# Tuning a nanobody against a U-box protein from Emiliania huxleyi

The surface this nanobody covered on its target, a U-box domain-containing protein from Emiliania huxleyi, was built mostly from loops. They offered exposed backbone groups and a hydrophobic patch of proline, isoleucine and leucine, with a tryptophan on a neighbouring helix and charged residues around the rim.

Target sequence: MAVAKRPPSVEEEEPPADFVCPITTEVMSDPVMAADGQSYERMAIERWLATKSTSPLTGEELEFTRLFPNHTLRRVIRQWQETARS

Starting nanobody: QVQLQESGGGLVQAGGSLRLSCTTSGFTSSIHRVSWFRQAPGEEREFVGAIIEKNGDADYADSVKGRFTISRDNAKNTFYLQMNSLKTEDTAVYYCAAVAFSEDNPARLRLYWGQGTQVTVSS

Computed backbone of the complex, before any changes:
Amino acid sequence: MAVAKRPPSVEEEEPPADFVCPITTEVMSDPVMAADGQSYERMAIERWLATKSTSPLTGEELEFTRLFPNHTLRRVIRQWQETARS
Amino acid sequence: QVQLQESGGGLVQAGGSLRLSCTTSGFTSSIHRVSWFRQAPGEEREFVGAIIEKNGDADYADSVKGRFTISRDNAKNTFYLQMNSLKTEDTAVYYCAAVAFSEDNPARLRLYWGQGTQVTVSS
């Protein structure tokens, strides 16, 4: 197997958990905050909310489905990625 | 110690079916979300589907909708991926992943992975 997904390892500078989308399990590029207080990749949470009104994490009903860009998180993620690429 | 273990992989003919299991152990807080991903050699990991523990809500990638179903068995702490109408492009290592709040810091989410099980679909 040339490439296989393995459990995350700290030796490879694993991304901080706060940068990772609970839906995609990947570092977010366009983080948005939902009513459950969590941030998600915009496209992933929008896809979820197209047919559901519950948290994609806890299953609790969301008070509202409007999403808010998390500009601070996006900036911190981008800065972290620039350092990791150097 | 929290662990996830996949099983049920193997060789199957195209058009056939296979059921994968993801057995959870060592969780003291509720698992919130269980997801299945797959990765073929030389490719990026691809989302397959997920189920929300509390209410059974599920979501699936377009490439598997109508063919794959995720379910759970609370008596065994096991989540299943039922794969029907398998195609050669479904060949991959399949992983389950769980999201739960950390026991050390309940405000933090933790992502846990299994080690994977190989599924090979022959034509």

All structures and binding changes described here were predicted, and none was measured. In each round, a script made one or more replacements in the incumbent, meaning the best design so far, and the variant was compared with it. Residues are numbered sequentially along each chain, not by an antibody scheme.

## Round 1: L111H

L111H, in the binder's CDR3, ranked better than the start and became the incumbent. Leucine had rested against target T25, whereas histidine lay against target A17 and V20. The flat, partly polar ring may have fitted this edge of the site better than a branched aliphatic chain.

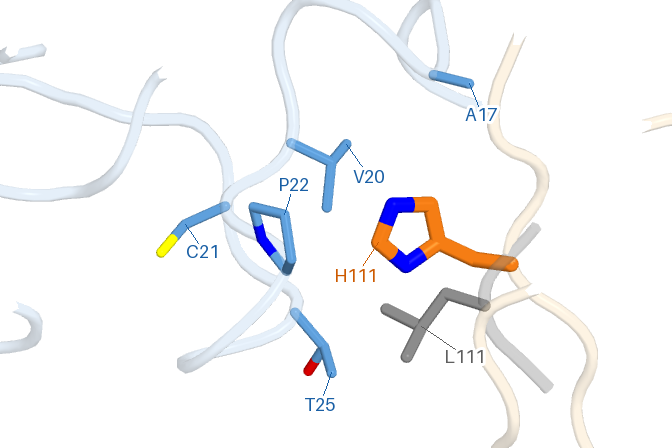
L111H near target A17, V20 and T25, with the old side chain in gray, the new one in orange and target residues in blue. Only one of the repeated predictions is pictured each time, with dashes for its possible hydrogen bonds; the text follows the consensus of the predictions, so the two can differ.

## Round 2: R33W

With R33W in CDR1, predicted binding was far weaker, and the incumbent stayed. Arginine had hydrogen-bonded to the backbone of target P22 and P56 while lying against I23, bridging two loops. The variant could not be placed reliably on the target. A rigid indole probably could not reproduce that bridge.

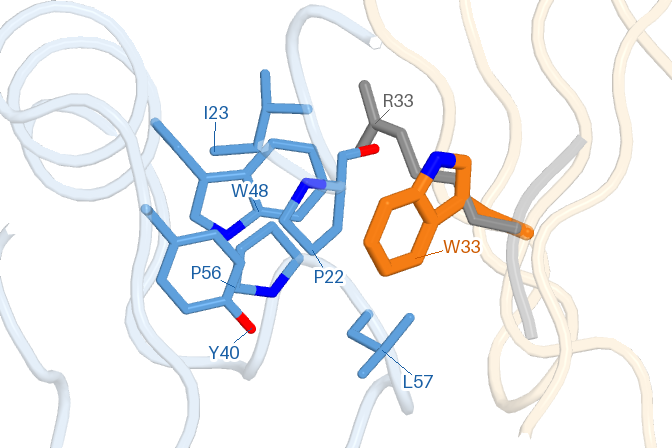
R33W, laid onto the earlier design's pose, with target P22, I23, W48 and P56.

## Round 3: D57F

The CDR2 replacement D57F was predicted to destabilize the complex greatly and was dropped. Aspartate had touched target W48 and K52 and hydrogen-bonded to T54. Phenylalanine, which has no polar side-chain group, merely leaned on target T54. Salt bridges gained elsewhere, from binder R45 to target E26 and binder D59 to target K52, evidently did not compensate.

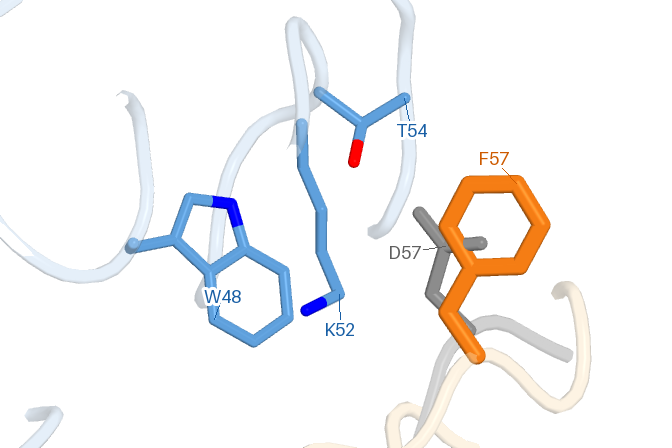
D57F with target W48, K52 and T54.

## Round 4: H111K

H111K ranked far worse, so histidine remained. Lysine gave up target A17 and V20 for T25, and the nanobody shifted on the target. A flexible, charged chain seemed a poor substitute for a compact ring beside those nonpolar residues.

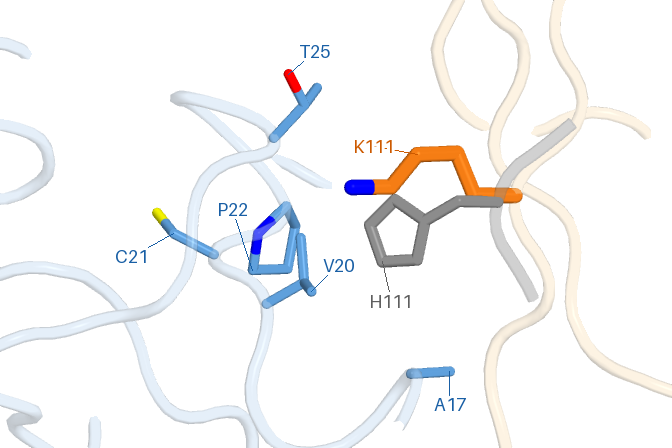
H111K with target A17, V20 and T25.

## Round 5: L109A/H111Q

The CDR3 pair L109A/H111Q was expected to hurt badly and was not kept. Binder L109 had covered target P22 and L57, but alanine only grazed A17. Glutamine traded histidine's partners, target A17 and V20, for T25. Elsewhere, binder A107 gained a backbone hydrogen bond to target Q38, and binder N55 lost its packing against target G59. Reduced hydrophobic contact was a plausible cause, though neither replacement was tested alone.

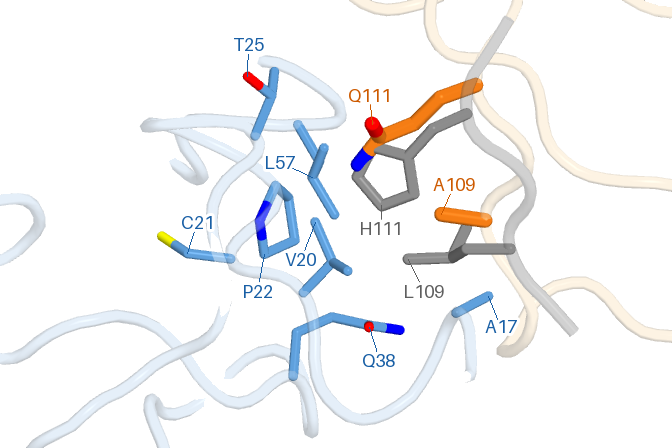
L109A/H111Q with target A17, V20, P22, T25 and L57.

## Round 6: R33M

R33M made predicted binding much weaker and was discarded. No dependable arrangement of the complex emerged. Methionine resembles arginine's long stem but cannot donate hydrogen bonds, which suggested that a greasy chain could not replace the bonds to target P22 and P56.

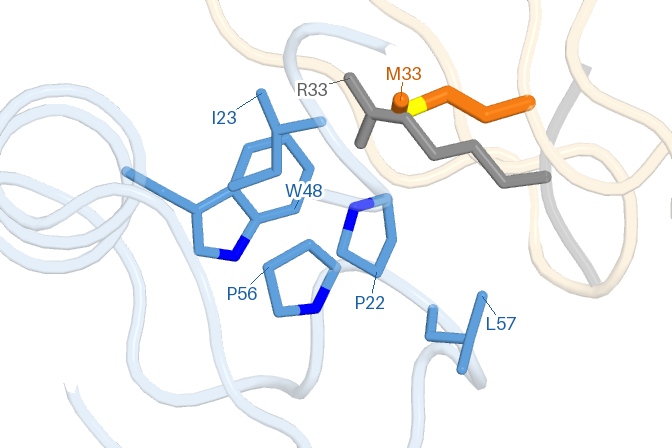
R33M with target P22, I23 and P56.

## Round 7: A107G

A107G, in CDR3, ranked about level with the incumbent, which was retained. Neither alanine nor glycine touched the target consistently, so the methyl group apparently mattered little. A salt bridge appeared between binder R45 and target E26 without a net benefit.

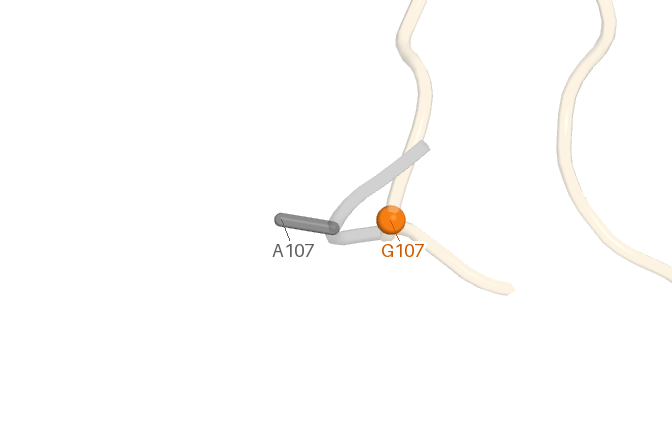
A107G, with no target residue close enough to draw.

## Round 8: E53R

The charge reversal E53R in CDR2 was expected to help, and it joined L111H in the incumbent. Neither side chain had a lasting target partner. New packing appeared elsewhere, with binder I52 against target L57, binder V99 against target P22 and binder W113 against target P7. An effect on loop shape or overall charge was possible, but no direct contact explained the gain.

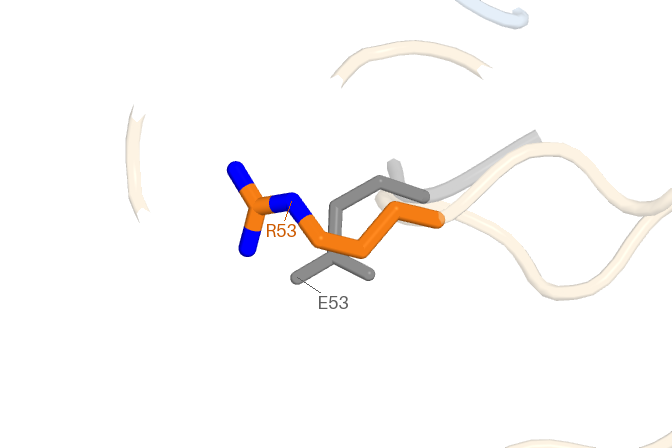
E53R, with no target residue within drawing distance.

## Round 9: A58T/F101R

Predicted binding was stronger with A58T/F101R, and both replacements were carried forward. In CDR2, the binder's new threonine kept the backbone hydrogen bond that alanine had made to target K52. In CDR3, position 101 made no steady contact before or after. The contacts left the improvement unexplained, and the credit could not be divided.

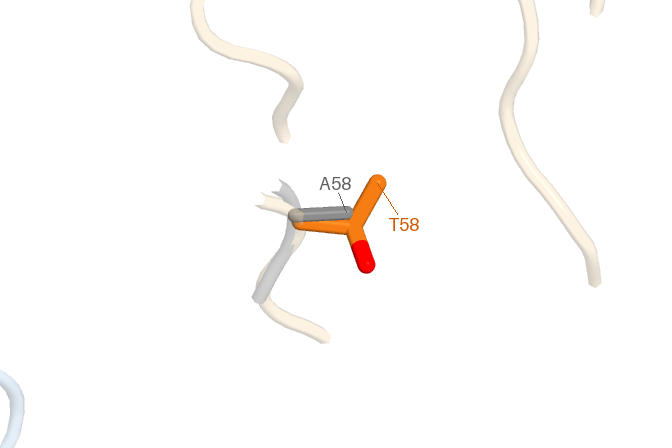
A58T, with no target residue near enough to show.

## Round 10: N55R

N55R, in CDR2, ranked worse and was set aside. Arginine still touched target G59 but lost asparagine's hydrogen bond to its backbone. Binder K54 also lost its packing and salt bridge with target E60, and binder D57 came away from target W48. The longer side chain may have disturbed a closely fitted turn.

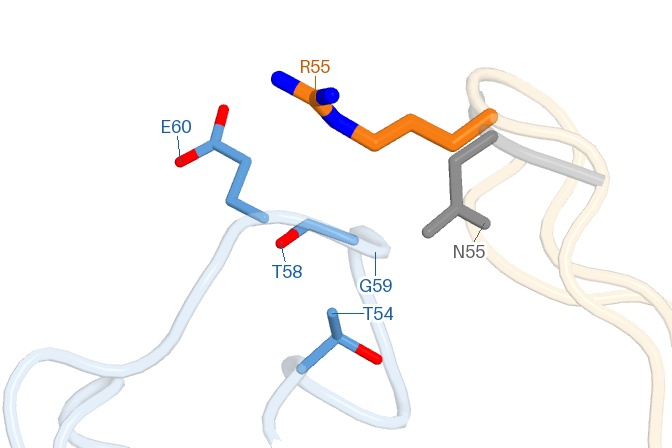
N55R with target T54, T58, G59 and E60.

## Round 11: R33I/R108Y

Together, R33I/R108Y were predicted to destabilize the complex severely, and the incumbent stood. Binder R33 had bonded to the backbone of target P22 and P56, while binder R108 had formed a salt bridge with target D18. The variant had no trustworthy placement, and this round alone could not say which missing arginine mattered.

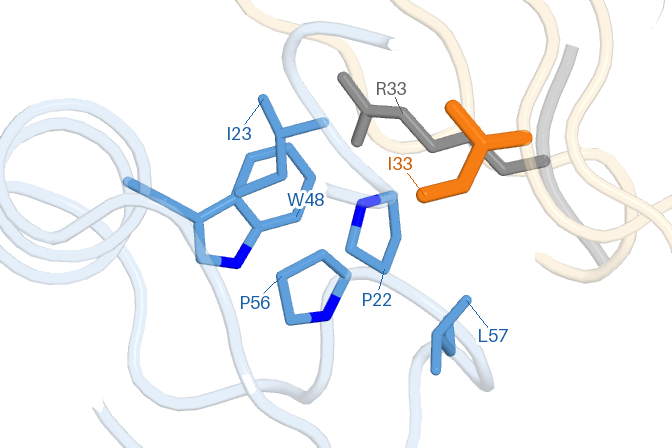
R33I from the paired replacement, with target P22, I23 and P56.

## Round 12: R33I

R33I by itself ranked far worse and was rejected. The placement was again uncertain, even with binder R108 intact, so R33I was sufficient for a large loss, while the effect of R108Y remained unknown. Short, branched isoleucine had neither the reach nor the hydrogen-bond donors to link target P22 and P56.

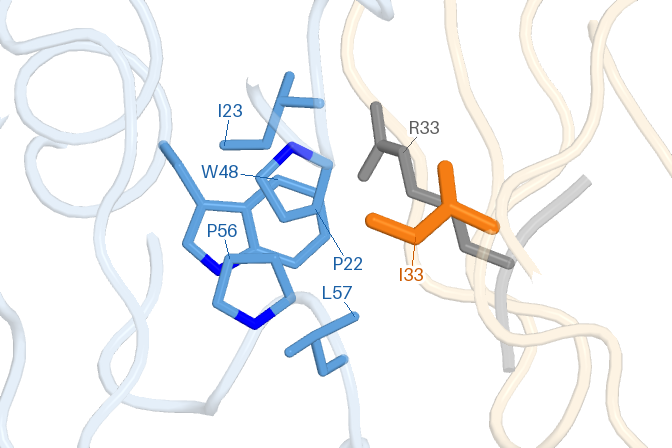
R33I with target P22, I23, W48 and P56.

## Round 13: R33K

R33K left predicted binding far weaker, and arginine stayed. Lysine kept the positive charge and the bond to the backbone of target P22, but lost the bond to P56 and the contact with I23. Binder V99 also parted from target P22. Charge alone was apparently insufficient, and arginine's broad guanidinium group was probably needed to hold both loops at once.

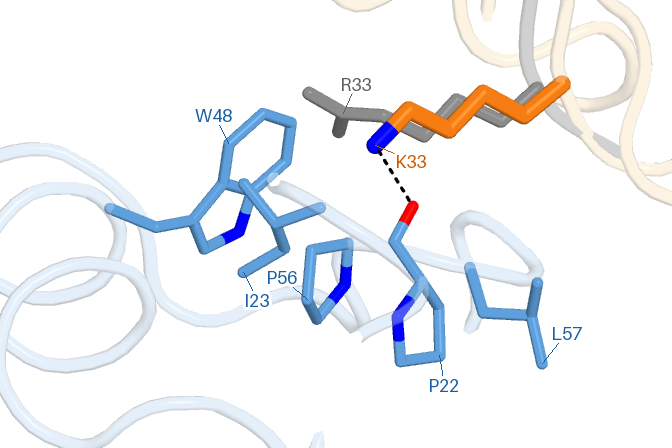
R33K with target P22, I23 and P56.

## Round 14: I52L/R101Y

I52L/R101Y was expected to hurt considerably and was not adopted. Leucine kept isoleucine's contacts with target W48 and P56 but missed target T58. Binder K54, N55 and D57 also lost packing against target E60, G59 and W48, respectively. Binder position 101 still had no steady partner. Altered branching may have loosened CDR2, although a contribution from R101Y could not be excluded.

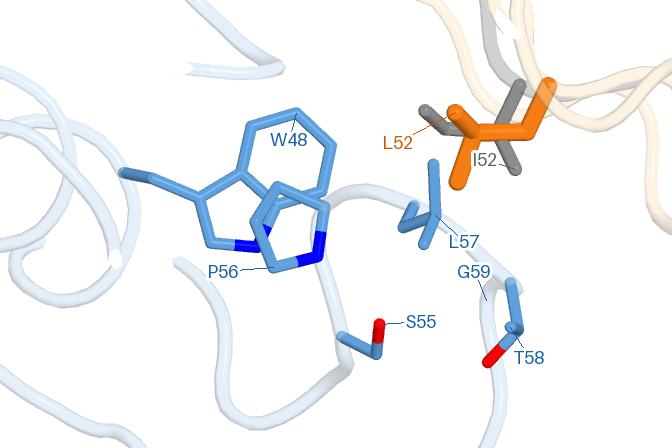
I52L with target W48, P56, T58 and G59.

## Round 15: D57Q

Predicted binding was essentially unchanged by D57Q, so the incumbent kept aspartate. Glutamine gave up target W48 and K52 but lay against T54 and preserved the hydrogen bond to it. Set beside D57F, this suggested that the polar link mattered more than the negative charge or the original packing.

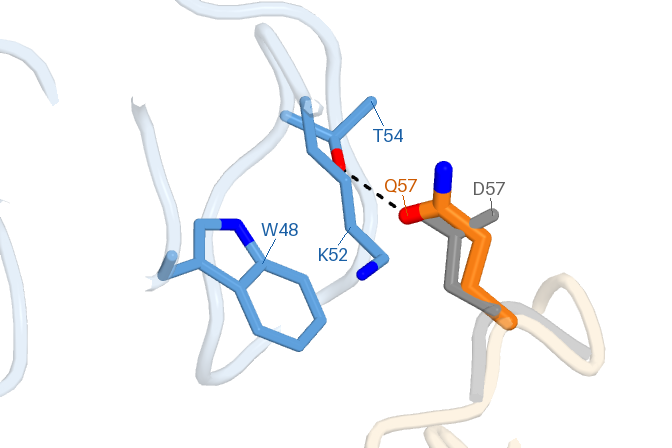
D57Q with target W48, K52 and T54.

## Round 16: N55Y

N55Y was predicted to destabilize the complex and went no further. Tyrosine spread across target T58, G59 and E60 and hydrogen-bonded to E60, but the bond to the G59 backbone disappeared. Packing was also lost between binder K54 and target E60, and between binder D57 and target W48 and K52. Broader coverage apparently did not repay the loss of asparagine's fit.

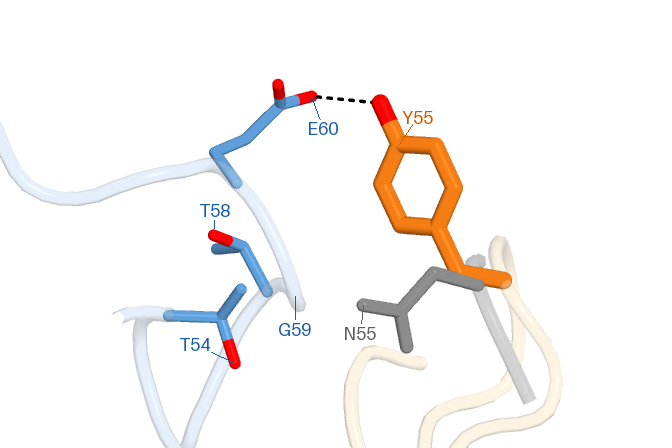
N55Y with target T58, G59 and E60.

## Round 17: K54Q

K54Q, in CDR2, was expected neither to help nor to hurt, and lysine was retained. The salt bridge to target E60 vanished, leaving glutamine just brushing target T58 and E60, while binder D57 lost contact with target W48. Salt bridges at a rim often contribute little because water competes for both charges, which may have applied here.

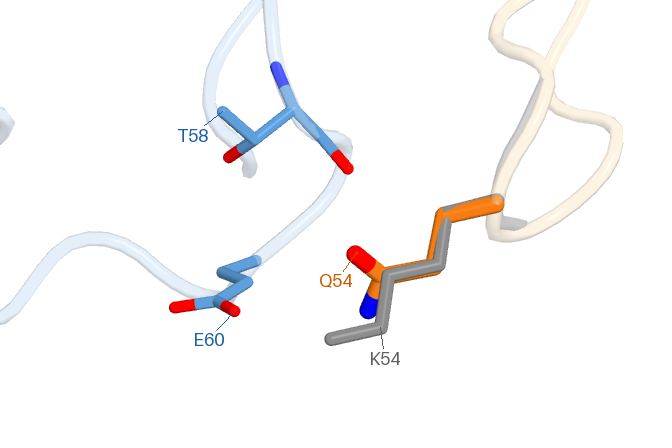
K54Q with target T58 and E60.

## Round 18: N55H

With N55H, predicted binding was weaker, and the incumbent held. Histidine touched target G59 and hydrogen-bonded to E60, while binder K54 and D57 lost the same packing as with tyrosine. Arginine, tyrosine and histidine had each forfeited the bond to the backbone of target G59, making it a likely reason for asparagine's advantage.

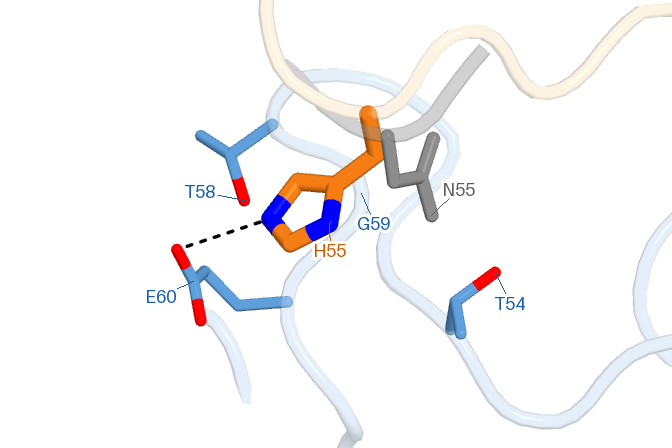
N55H with target T58, G59 and E60.

## Round 19: H111R

H111R ranked far worse and was not carried forward. Arginine kept histidine's contact with target V20 and added T25, while binder V99 lost target P22. Reaching target V20 was therefore not enough. As with lysine, a long cationic chain seemed ill suited to this spot.

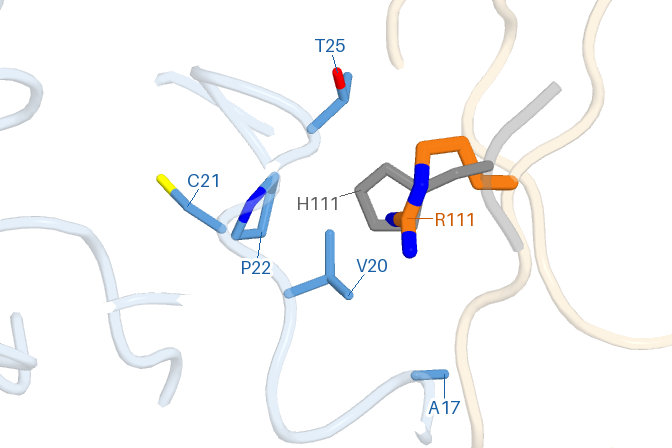
H111R with target V20, P22 and T25.

## The design carrying E53R/A58T/F101R/L111H

The best design overall was the incumbent established in round 9, which carried E53R/A58T/F101R/L111H. It ranked far better than the start, and its interface was predicted with confidence.

Final nanobody: QVQLQESGGGLVQAGGSLRLSCTTSGFTSSIHRVSWFRQAPGEEREFVGAIIRKNGDTDYADSVKGRFTISRDNAKNTFYLQMNSLKTEDTAVYYCAAVARSEDNPARLRHYWGQGTQVTVSS

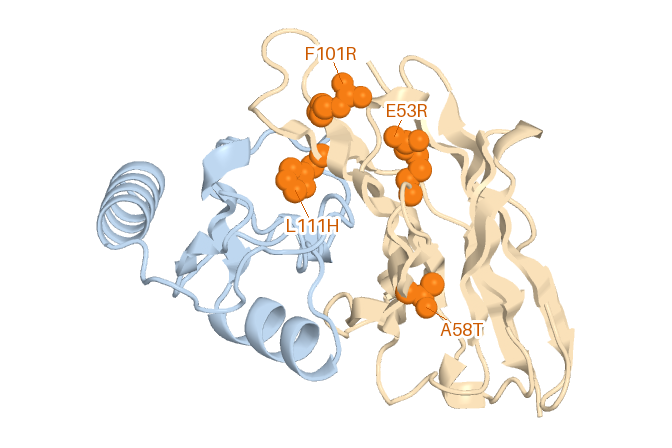
The whole final complex, with the target in pale blue, the binder in pale orange and side chains that differ from the start as orange spheres.

## What this target wanted from a binder

The predictions most clearly favored arginine at binder position 33, bridging the backbone of target P22 and P56. Aromatic and aliphatic replacements ranked far worse, as did lysine. At binder position 111 they favored histidine beside target V20, ahead of leucine and far ahead of lysine or arginine.

In CDR2, they favored asparagine at 55 for the backbone of target G59, and a polar residue at 57, aspartate or glutamine, for target T54. Bulky replacements that sacrificed those hydrogen bonds were the ones to avoid. Binder I52 against target W48, P56 and T58, and binder L109 against target L57, also looked worth preserving, though that evidence came only from paired replacements.

Binder positions 54 and 107 tolerated the replacements tried. The predictions also favored E53R and the pair A58T/F101R, although none of these residues gained a steady target contact. Overall, keeping the closely fitted hydrogen bonds to the target's loops appeared to count for more than adding bulk or salt bridges at the rim.